# Mutating a minibinder against a bacterial methyltransferase

The target was a methyltransferase from Pseudomonadota, possibly a single domain of the protein. Its binding site combined strands bearing leucines and charged residues with nearby loops and helices.

Target sequence: MEGLRPTPDRVRETVFNWLGQDCTGMQVLDLYAGTGALGFEAASRGASNVVLVEQNRQVVAQLQENKSYLLSKWPAAEGGKPPSIQIEANDVLACLKRLASAGKQFDLVALDPPFRSDLMQATLPLIKAVLKPSGLVYAEWHENMLADEAALCKALNVQEIDALRHLKAGQVHAHLFALPAV

Starting minibinder, 92 residues: PPRAVKSEEDFKEQLKEINRDYKARMKELMAEAMAVMKQMKEHKAKGGSEAEMRKLRKKLRGILNLMKRALPNYKVRVGALFKLLEEWLARQ

Modelled complex:
């Protein structure tokens, strides 16, 4: 019963409602990808390229299986080319530095590091380098990151942000924001 | 996302879907923006705090940002569909 407590599926559906349901042509970066649910959903909604980053080897094995299943069910009648889905089995911070050095930029960057870890603070300064000027950041965290926009701007190393959406579902805070001064 | 074009009728249906989605999205965001503007007007009329007015202004700015993104997304979807139409026409 999905209505008894928040679930990852309900939060994930909300994200795509916030984005307008369609991801046609988008470049998506899913940091701390877990099962890849967000990145795979973006692909099913038209994203042309999805990069999933995950360090845990057992989780990566599951990601590879999920990718194979999704691509095996990609019928030609559903539309043109299948999406590019890349699984990066590596440390997120190292991956971000490599992507930035290669000049790779994304329309959507998703952040879901382990709650209460130092990884959110370590990751935030690296985001602007991989975000397109019109790009969006989606973040899940254990507290409302938009409650103190000055602190968030400092962590991102930017002068301001555009706070677009926030939702609290159970113990999860979900956020959508943009970096207009990027 | 646009799908391969199978017929003239299919192209028309896909275009109608894209147009309907865009119109619904803009209507939803406009209604949300209007609701926030009403809250701002009511808050100002009762002499409410500047801190709360600032929160309402930021909320409105966020909604307007999403509205500004809706048009480029629509253009990308239409462009993708027209490319698929060109591919279908080339096969005829």
């Amino acid at each position: 019963m999905e209505g008894l407590r928040p679930t990852p599926d309900r939060v994930r559906e909300t994200v795509f409602n916030w984005l307008g349901q369609d991801c046609t042509g988008m470049q998506v970066l899913d940091l701390y990808a877990g099962t890849g649910a967000l990145g795979f959903e973006a692909a099913s909604r038209g994203a042309s390229n999805v990069v999933l980053v995950e360090q845990n080897r057992q989780v990566v094995a599951q990601l590879q299986e999920n990718k194979s299943y999704l691509l095996s069910k990609w019928p030609a009648a559903e539309g043109g080319k299948p999406p590019s889905i890349q699984i990066e089995a590596n440390d997120v911070l190292a991956c971000l530095k490599r992507l930035a050095s290669a000049g790779k930029q994304f329309d959507l960057v998703a952040l879901d590091p382990p709650f209460r870890s130092d990884l959110m603070q370590a990751t935030l300064p690296l985001i602007k380098a991989v975000l397109k000027p019109s790009g969006l950041v989606y973040a899940e965290w254990h507290e409302n990151m938009l409650a103190d926009e000055a602190a968030l701007c400092k962590a991102l190393n930017v002068q301001e942000i555009d706070a677009l959406r926030h939702l609290k579902a159970g113990q999860v805070h979900a956020h959508l924001f943009a970096l207009p001064a990027v | 996302p646009p799908r391969a074009v199978k017929s003239e009728e299919d192209f028309k249906e896909q275009l109608k879907e894209i147009n309907r989605d865009y119109k619904a999205r803009m209507k939803e965001l406009m209604a949300e923006a209007m609701a926030v503007m009403k809250q701002m007007k009511e808050h100002k009329a009762k002499g409410g705090s500047e801190a709360e007015m600032r929160k309402l202004r930021k909320k409105l700015r966020g909604i307007l940002n999403l509205m500004k993104r809706a048009l480029p997304n629509y253009k990308v979807r239409v462009g993708a569909l027209f490319k698929l139409l060109e591919e279908w026409l080339a096969r005829q």

Every structure and binding outcome described here was computed rather than measured.

In the starting model, the binder's second helix supplied most contacts, reaching from target Glu149 across Asp162, Leu164 and Leu136 to the loop carrying Asp22 and Thr24. Its first helix met target Trp18 and Arg165, and its N-terminal loop lay against target Arg45, Gly46 and Glu78. Each mutant of the binder was compared with the parent sequence, meaning the best design up to that point.

## The strand surface and the Asp22 loop

The predicted interface for Leu29Asp+Leu66Trp was far worse than that of the parent sequence. Leu29, in the first helix, had grazed target Arg165, and Leu66, in the second, had rested on target Leu164. The mutant could not be placed reliably. Either the new charge or the bulky indole may have disrupted this patch.

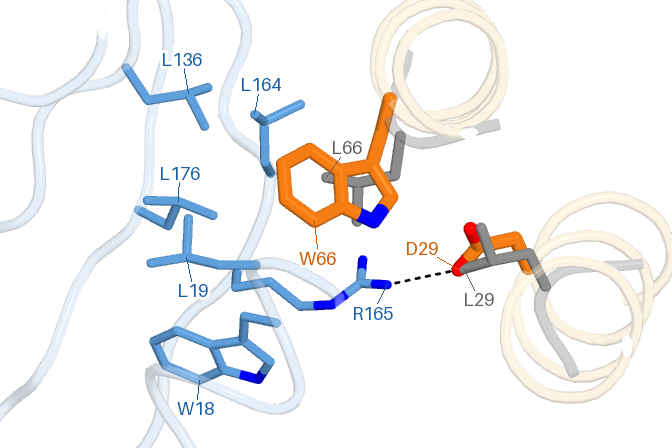
Leu29Asp+Leu66Trp near target Leu164 and Arg165, with old side chains in gray, new ones in orange and target residues in blue. Throughout, dashed lines are the polar contacts of just the one model drawn; only those that persist from model to model count as bonds in the text.

The predicted affinity of Asn73Gln came out ahead, and this mutant became the parent sequence. Asn73, in the second helix, had hydrogen-bonded to target Asp22. Glutamine kept that bond and added one to the backbone of target Thr24, plausibly through the reach of its extra methylene. The gain came despite the loss of a salt bridge between binder Arg61 and target Asp162.

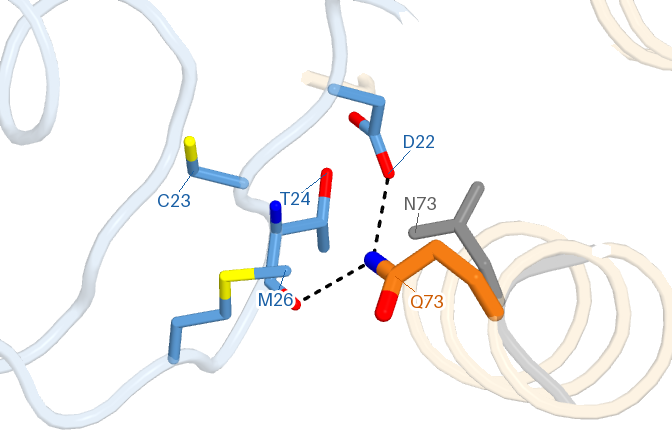
Asn73Gln beside target Asp22, Cys23, Thr24 and Met26.

With Val76Leu, binding was expected to be poorer. Val76, in the second helix, had sat against target Thr24, whereas leucine only skimmed it. The shorter, beta-branched valine apparently fitted this loop better, and it stayed.

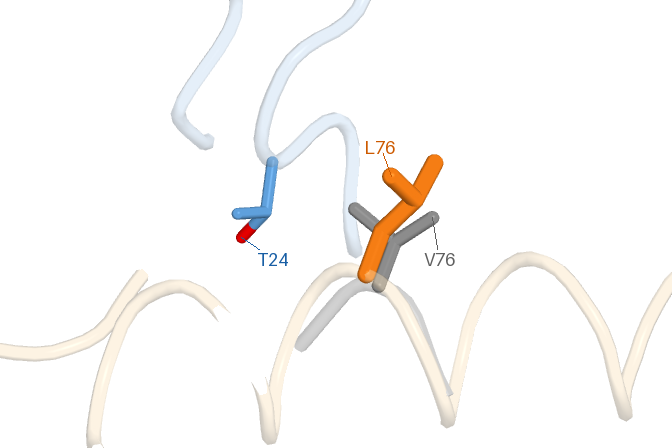
Val76Leu next to target Thr24.

With Arg61Lys, the modelled binder held the target more firmly, and the mutation was kept. Arg61, in the second helix, had no lasting target contact in the parent sequence, while lysine restored the salt bridge to target Asp162. Both are positive, so the geometry of the charge probably mattered. Binder Ala4 also gained a backbone-to-backbone hydrogen bond with target Glu78.

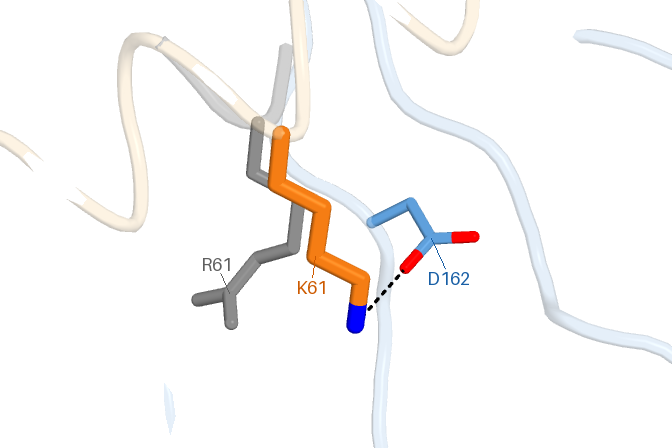
Arg61Lys next to target Asp162.

## The flanks of the site and the Leu136 patch

Leu84Tyr left the predicted hold about as it was, and was not adopted. Leu84, late in the second helix, had made no persistent target contact. Tyrosine reached target Gly80, and binder Pro2 settled against target Thr24, but these added contacts brought no evident benefit.

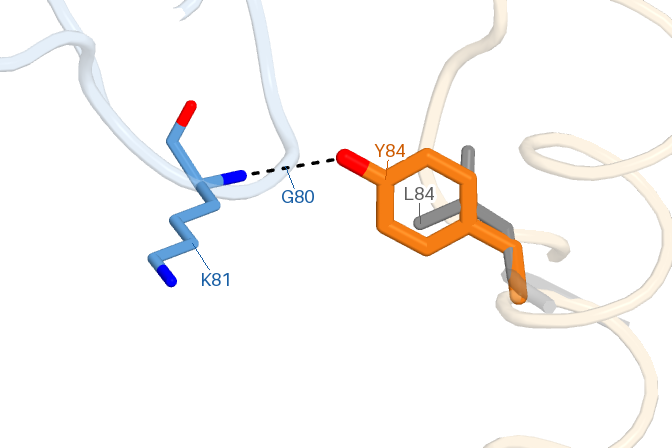
Leu84Tyr near target Gly80 and Lys81.

The computed interface for Glu32Tyr+Ala80Ser was much worse than that of the parent sequence. Glu32, in the first helix, had formed a salt bridge with target Arg165, and Ala80, in the second, had brushed target Thr24. No dependable bound arrangement emerged. Losing the charge pair was a plausible cause, although neither mutation was tested alone.

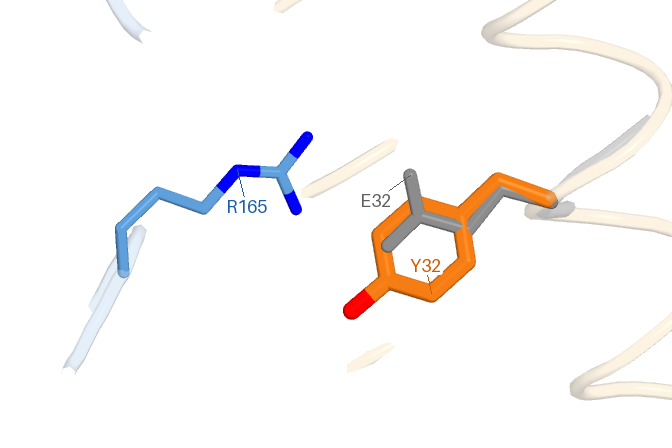
Glu32Tyr near target Arg165, with the mutant laid onto the earlier design's pose.

The predicted affinity of Arg69His fell far behind. Arg69, in the second helix, had hydrogen-bonded to the backbone of target Ser134 and leaned on target Leu136, whereas the mutant had no trustworthy placement. Histidine is shorter and mostly neutral, and with these neighbours it may have been unable to replace that anchor. The parent sequence was unchanged.

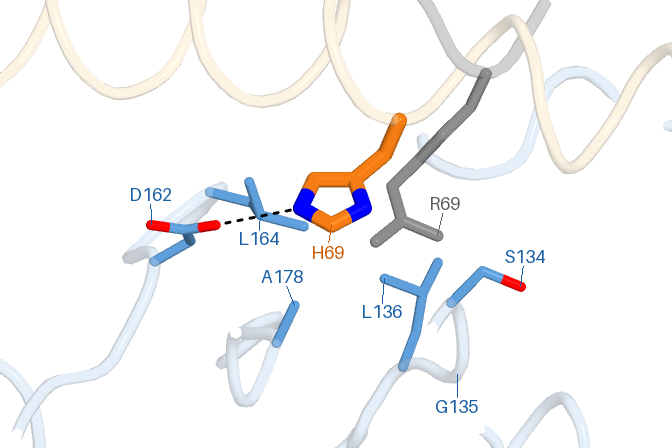
Arg69His among target Ser134, Leu136, Asp162 and Leu164.

## Around Arg165 and the N-terminal loop

With Leu29Glu, binding was expected to be far poorer. Leucine had lightly touched target Arg165, but glutamate made no stable target contact despite its complementary charge. Binder Arg25 lost its hydrogen bonds to the backbone of target Asn17 and Trp18. Neither its separation from the like-charged Arg165 nor new bonds from binder Gln73 to the backbone of target Leu19 and Asp22 compensated. An acid at position 29 may have unsettled the first helix, which would also fit the earlier aspartate mutant.

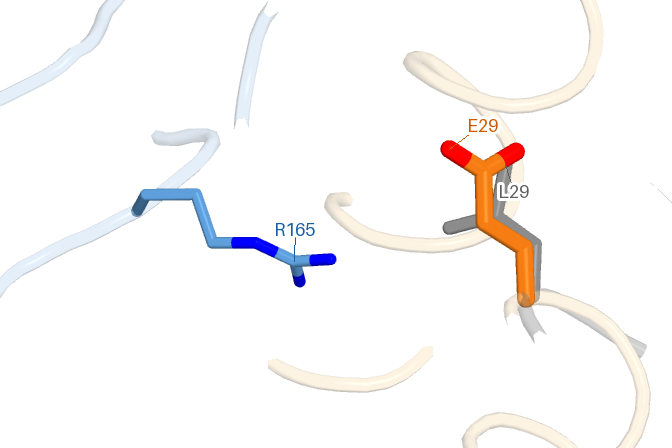
Leu29Glu next to target Arg165.

With Arg3Lys, the modelled binder held the target about as firmly as before. Both side chains, in the N-terminal loop, made only glancing contact with target Glu78, suggesting that the choice between them mattered little. Arginine stayed.

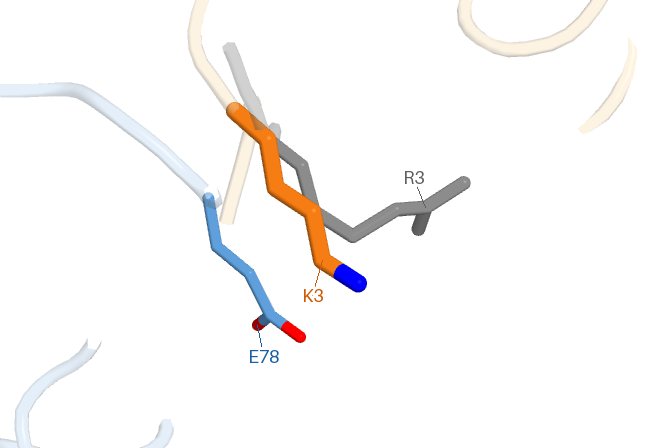
Arg3Lys next to target Glu78.

Leu66Tyr left the predicted hold much looser. Leucine had lain against target Arg165 in this parent sequence. Tyrosine contacted target Leu164, Arg165 and Leu176 and hydrogen-bonded to the backbone of target Trp18.

Elsewhere, binder Lys61 switched its salt bridge from target Asp162 to Glu160, and binder Lys58 gained a bond to the backbone of target Ile161. Binder Asn65 left target Leu164, and binder Arg25 lost its bond to target Asn17. The large ring seemed to win its contacts by displacing others, a problem tryptophan may have shared.

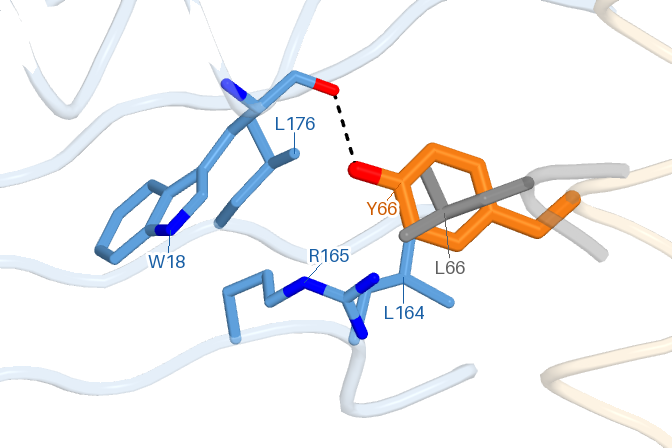
Leu66Tyr among target Trp18, Leu164, Arg165 and Leu176.

## The loop from Asp22 to Met26

The predicted interface for Val76Leu, now tried with Lys61 present, was again worse than that of the parent sequence. As before, valine's packing against target Thr24 gave way to a marginal touch.

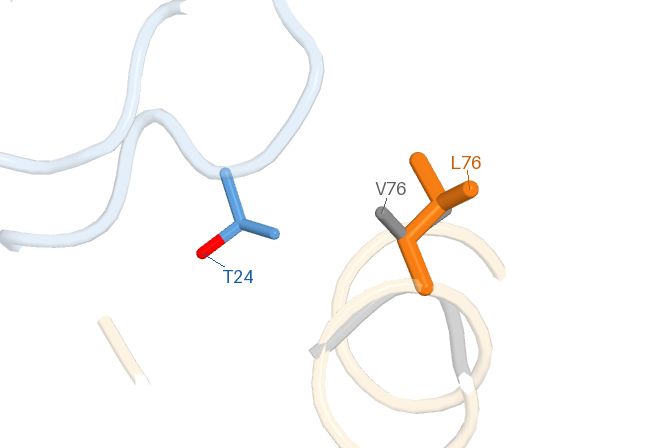
Val76Leu beside target Thr24.

The computed affinity of Glu32Asn+Gln73Phe came out far behind. Glu32 had paired with target Arg165, and Gln73 had bonded to target Asp22 and Thr24. The mutant yielded no convincing complex. Asparagine lacks the charge and the phenylalanine side chain cannot make those hydrogen bonds, so either mutation could have been responsible.

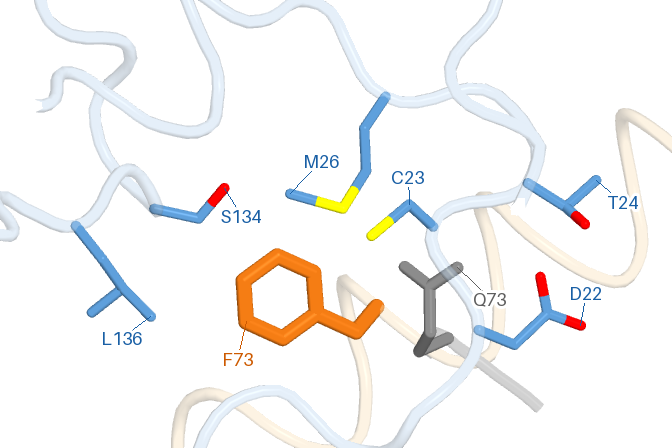
Gln73Phe near target Asp22, Thr24, Met26 and Leu136.

With Lys46Ala+Val76Ser, binding was expected to be weaker. Position 46, in the first helix, had no sustained target contact before or after. Ser76 traded valine's packing against target Thr24 for a hydrogen bond to its backbone, and binder Ala4 lost its bond to target Glu78. Lost packing would agree with the leucine results, but an indirect effect of Lys46Ala could not be excluded.

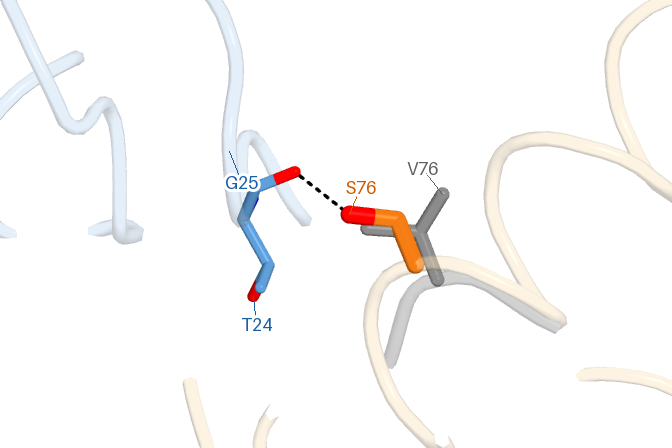
Val76Ser beside target Thr24 and Gly25.

With the reversion Gln73Asn, the modelled binder held the target less firmly. Glutamine's hydrogen bonds to target Asp22 and Thr24 disappeared, leaving asparagine in faint contact with target Leu19. This supported the idea that the longer amide suited the loop, and Gln73 stayed.

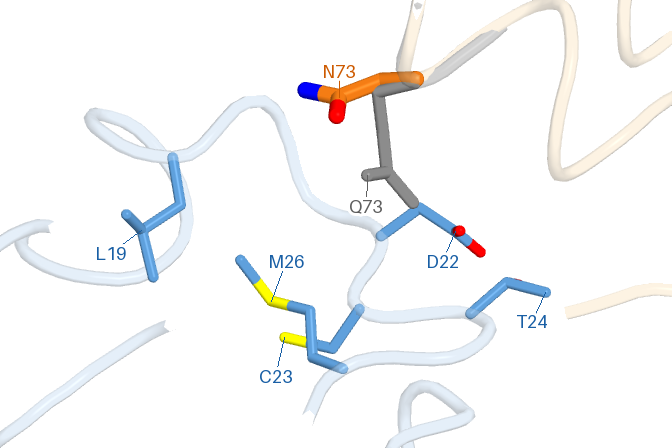
Gln73Asn near target Leu19, Asp22, Thr24 and Met26.

## The strand leucines and the Glu78 edge

Asn65Val+Arg69His made the predicted hold tighter, and both mutations entered the parent sequence. Asn65, in the second helix, had hydrogen-bonded to target Asp162 and touched target Leu164, while valine packed against both. His69 kept arginine's contact with target Leu136 but not its bond to target Ser134. Binder Lys61 and Gln73 gained packing against target Asp162 and Met26, respectively, while binder Ala4 and Arg25 lost their bonds to target Glu78 and Asn17.

Arg69His alone had fared far worse in the same parent sequence, so its effect depended on position 65, one helical turn away. Valine may have seated the helix on the nonpolar strand surface in a way that accommodated histidine. Asn65Val was never tested alone, leaving open whether histidine helped or was merely tolerated.

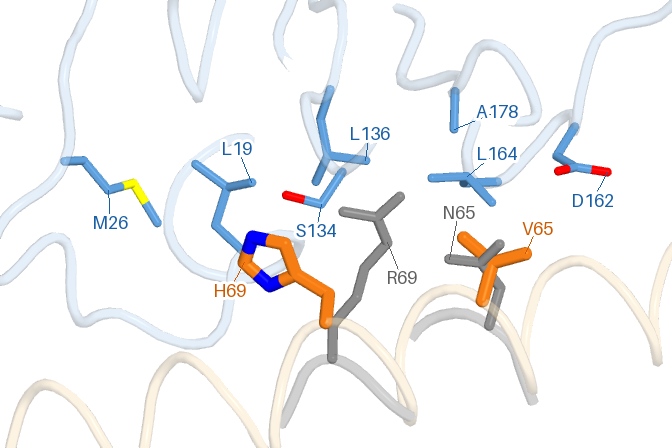
Asn65Val+Arg69His among target Met26, Ser134, Leu136, Asp162 and Leu164.

The predicted interface for Ala4Pro was about equal to that of the parent sequence. Alanine, in the N-terminal loop, had scarcely reached target Glu78, whereas proline lay against target Gly79 and Gly80. As with Leu84Tyr, extra contact at this edge seemed to add little, and alanine stayed.

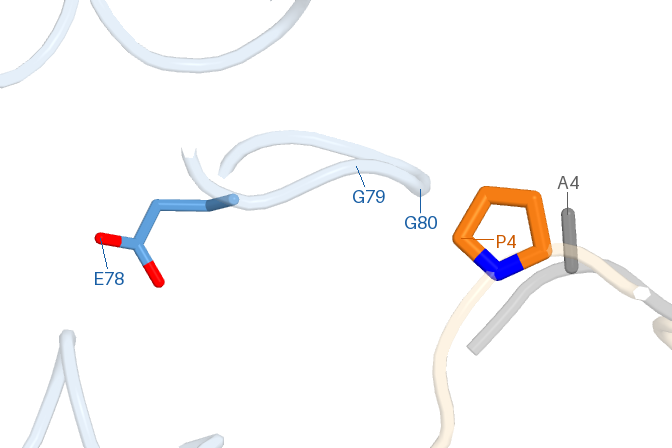
Ala4Pro beside target Glu78, Gly79 and Gly80.

## The whole interface

The best design carried Arg61Lys+Asn65Val+Arg69His+Asn73Gln, all along one face of the second helix. It was predicted to bind far better than the starting design, and its interface was modelled with confidence.

Final sequence: PPRAVKSEEDFKEQLKEINRDYKARMKELMAEAMAVMKQMKEHKAKGGSEAEMRKLRKKLKGILVLMKHALPQYKVRVGALFKLLEEWLARQ

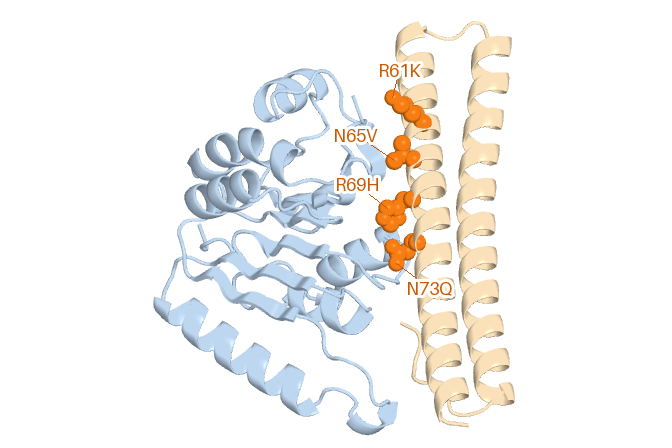
The final complex, with the target in pale blue, the binder in pale orange and side chains that differ from the start as orange spheres.

The predictions favored a binder with compact packing in the middle and polar anchors on either side. Binder Val65 and Leu66 covered target Leu164, and binder His69 covered target Leu136. On one side, binder Lys58 paired with target Glu149, and binder Lys61 with target Glu160 and Asp162. On the other, the target's Asp22 loop was best served by a long amide at binder position 73 and a small branched side chain at 76, alongside the salt bridge from binder Arg77. The first helix contributed Glu32, paired with target Arg165, and Arg25, bonded to the backbone of target Trp18. Binder positions 25, 58 and 77 were never varied.

The predictions disfavored an acid at binder position 29, a large aromatic at 66, leucine at 76, and histidine at 69 without valine at 65. Replacing Glu32 or introducing Ser76 also looked unfavorable, though only double mutants tested these. Mutations at positions 3, 4 and 84 made little predicted difference.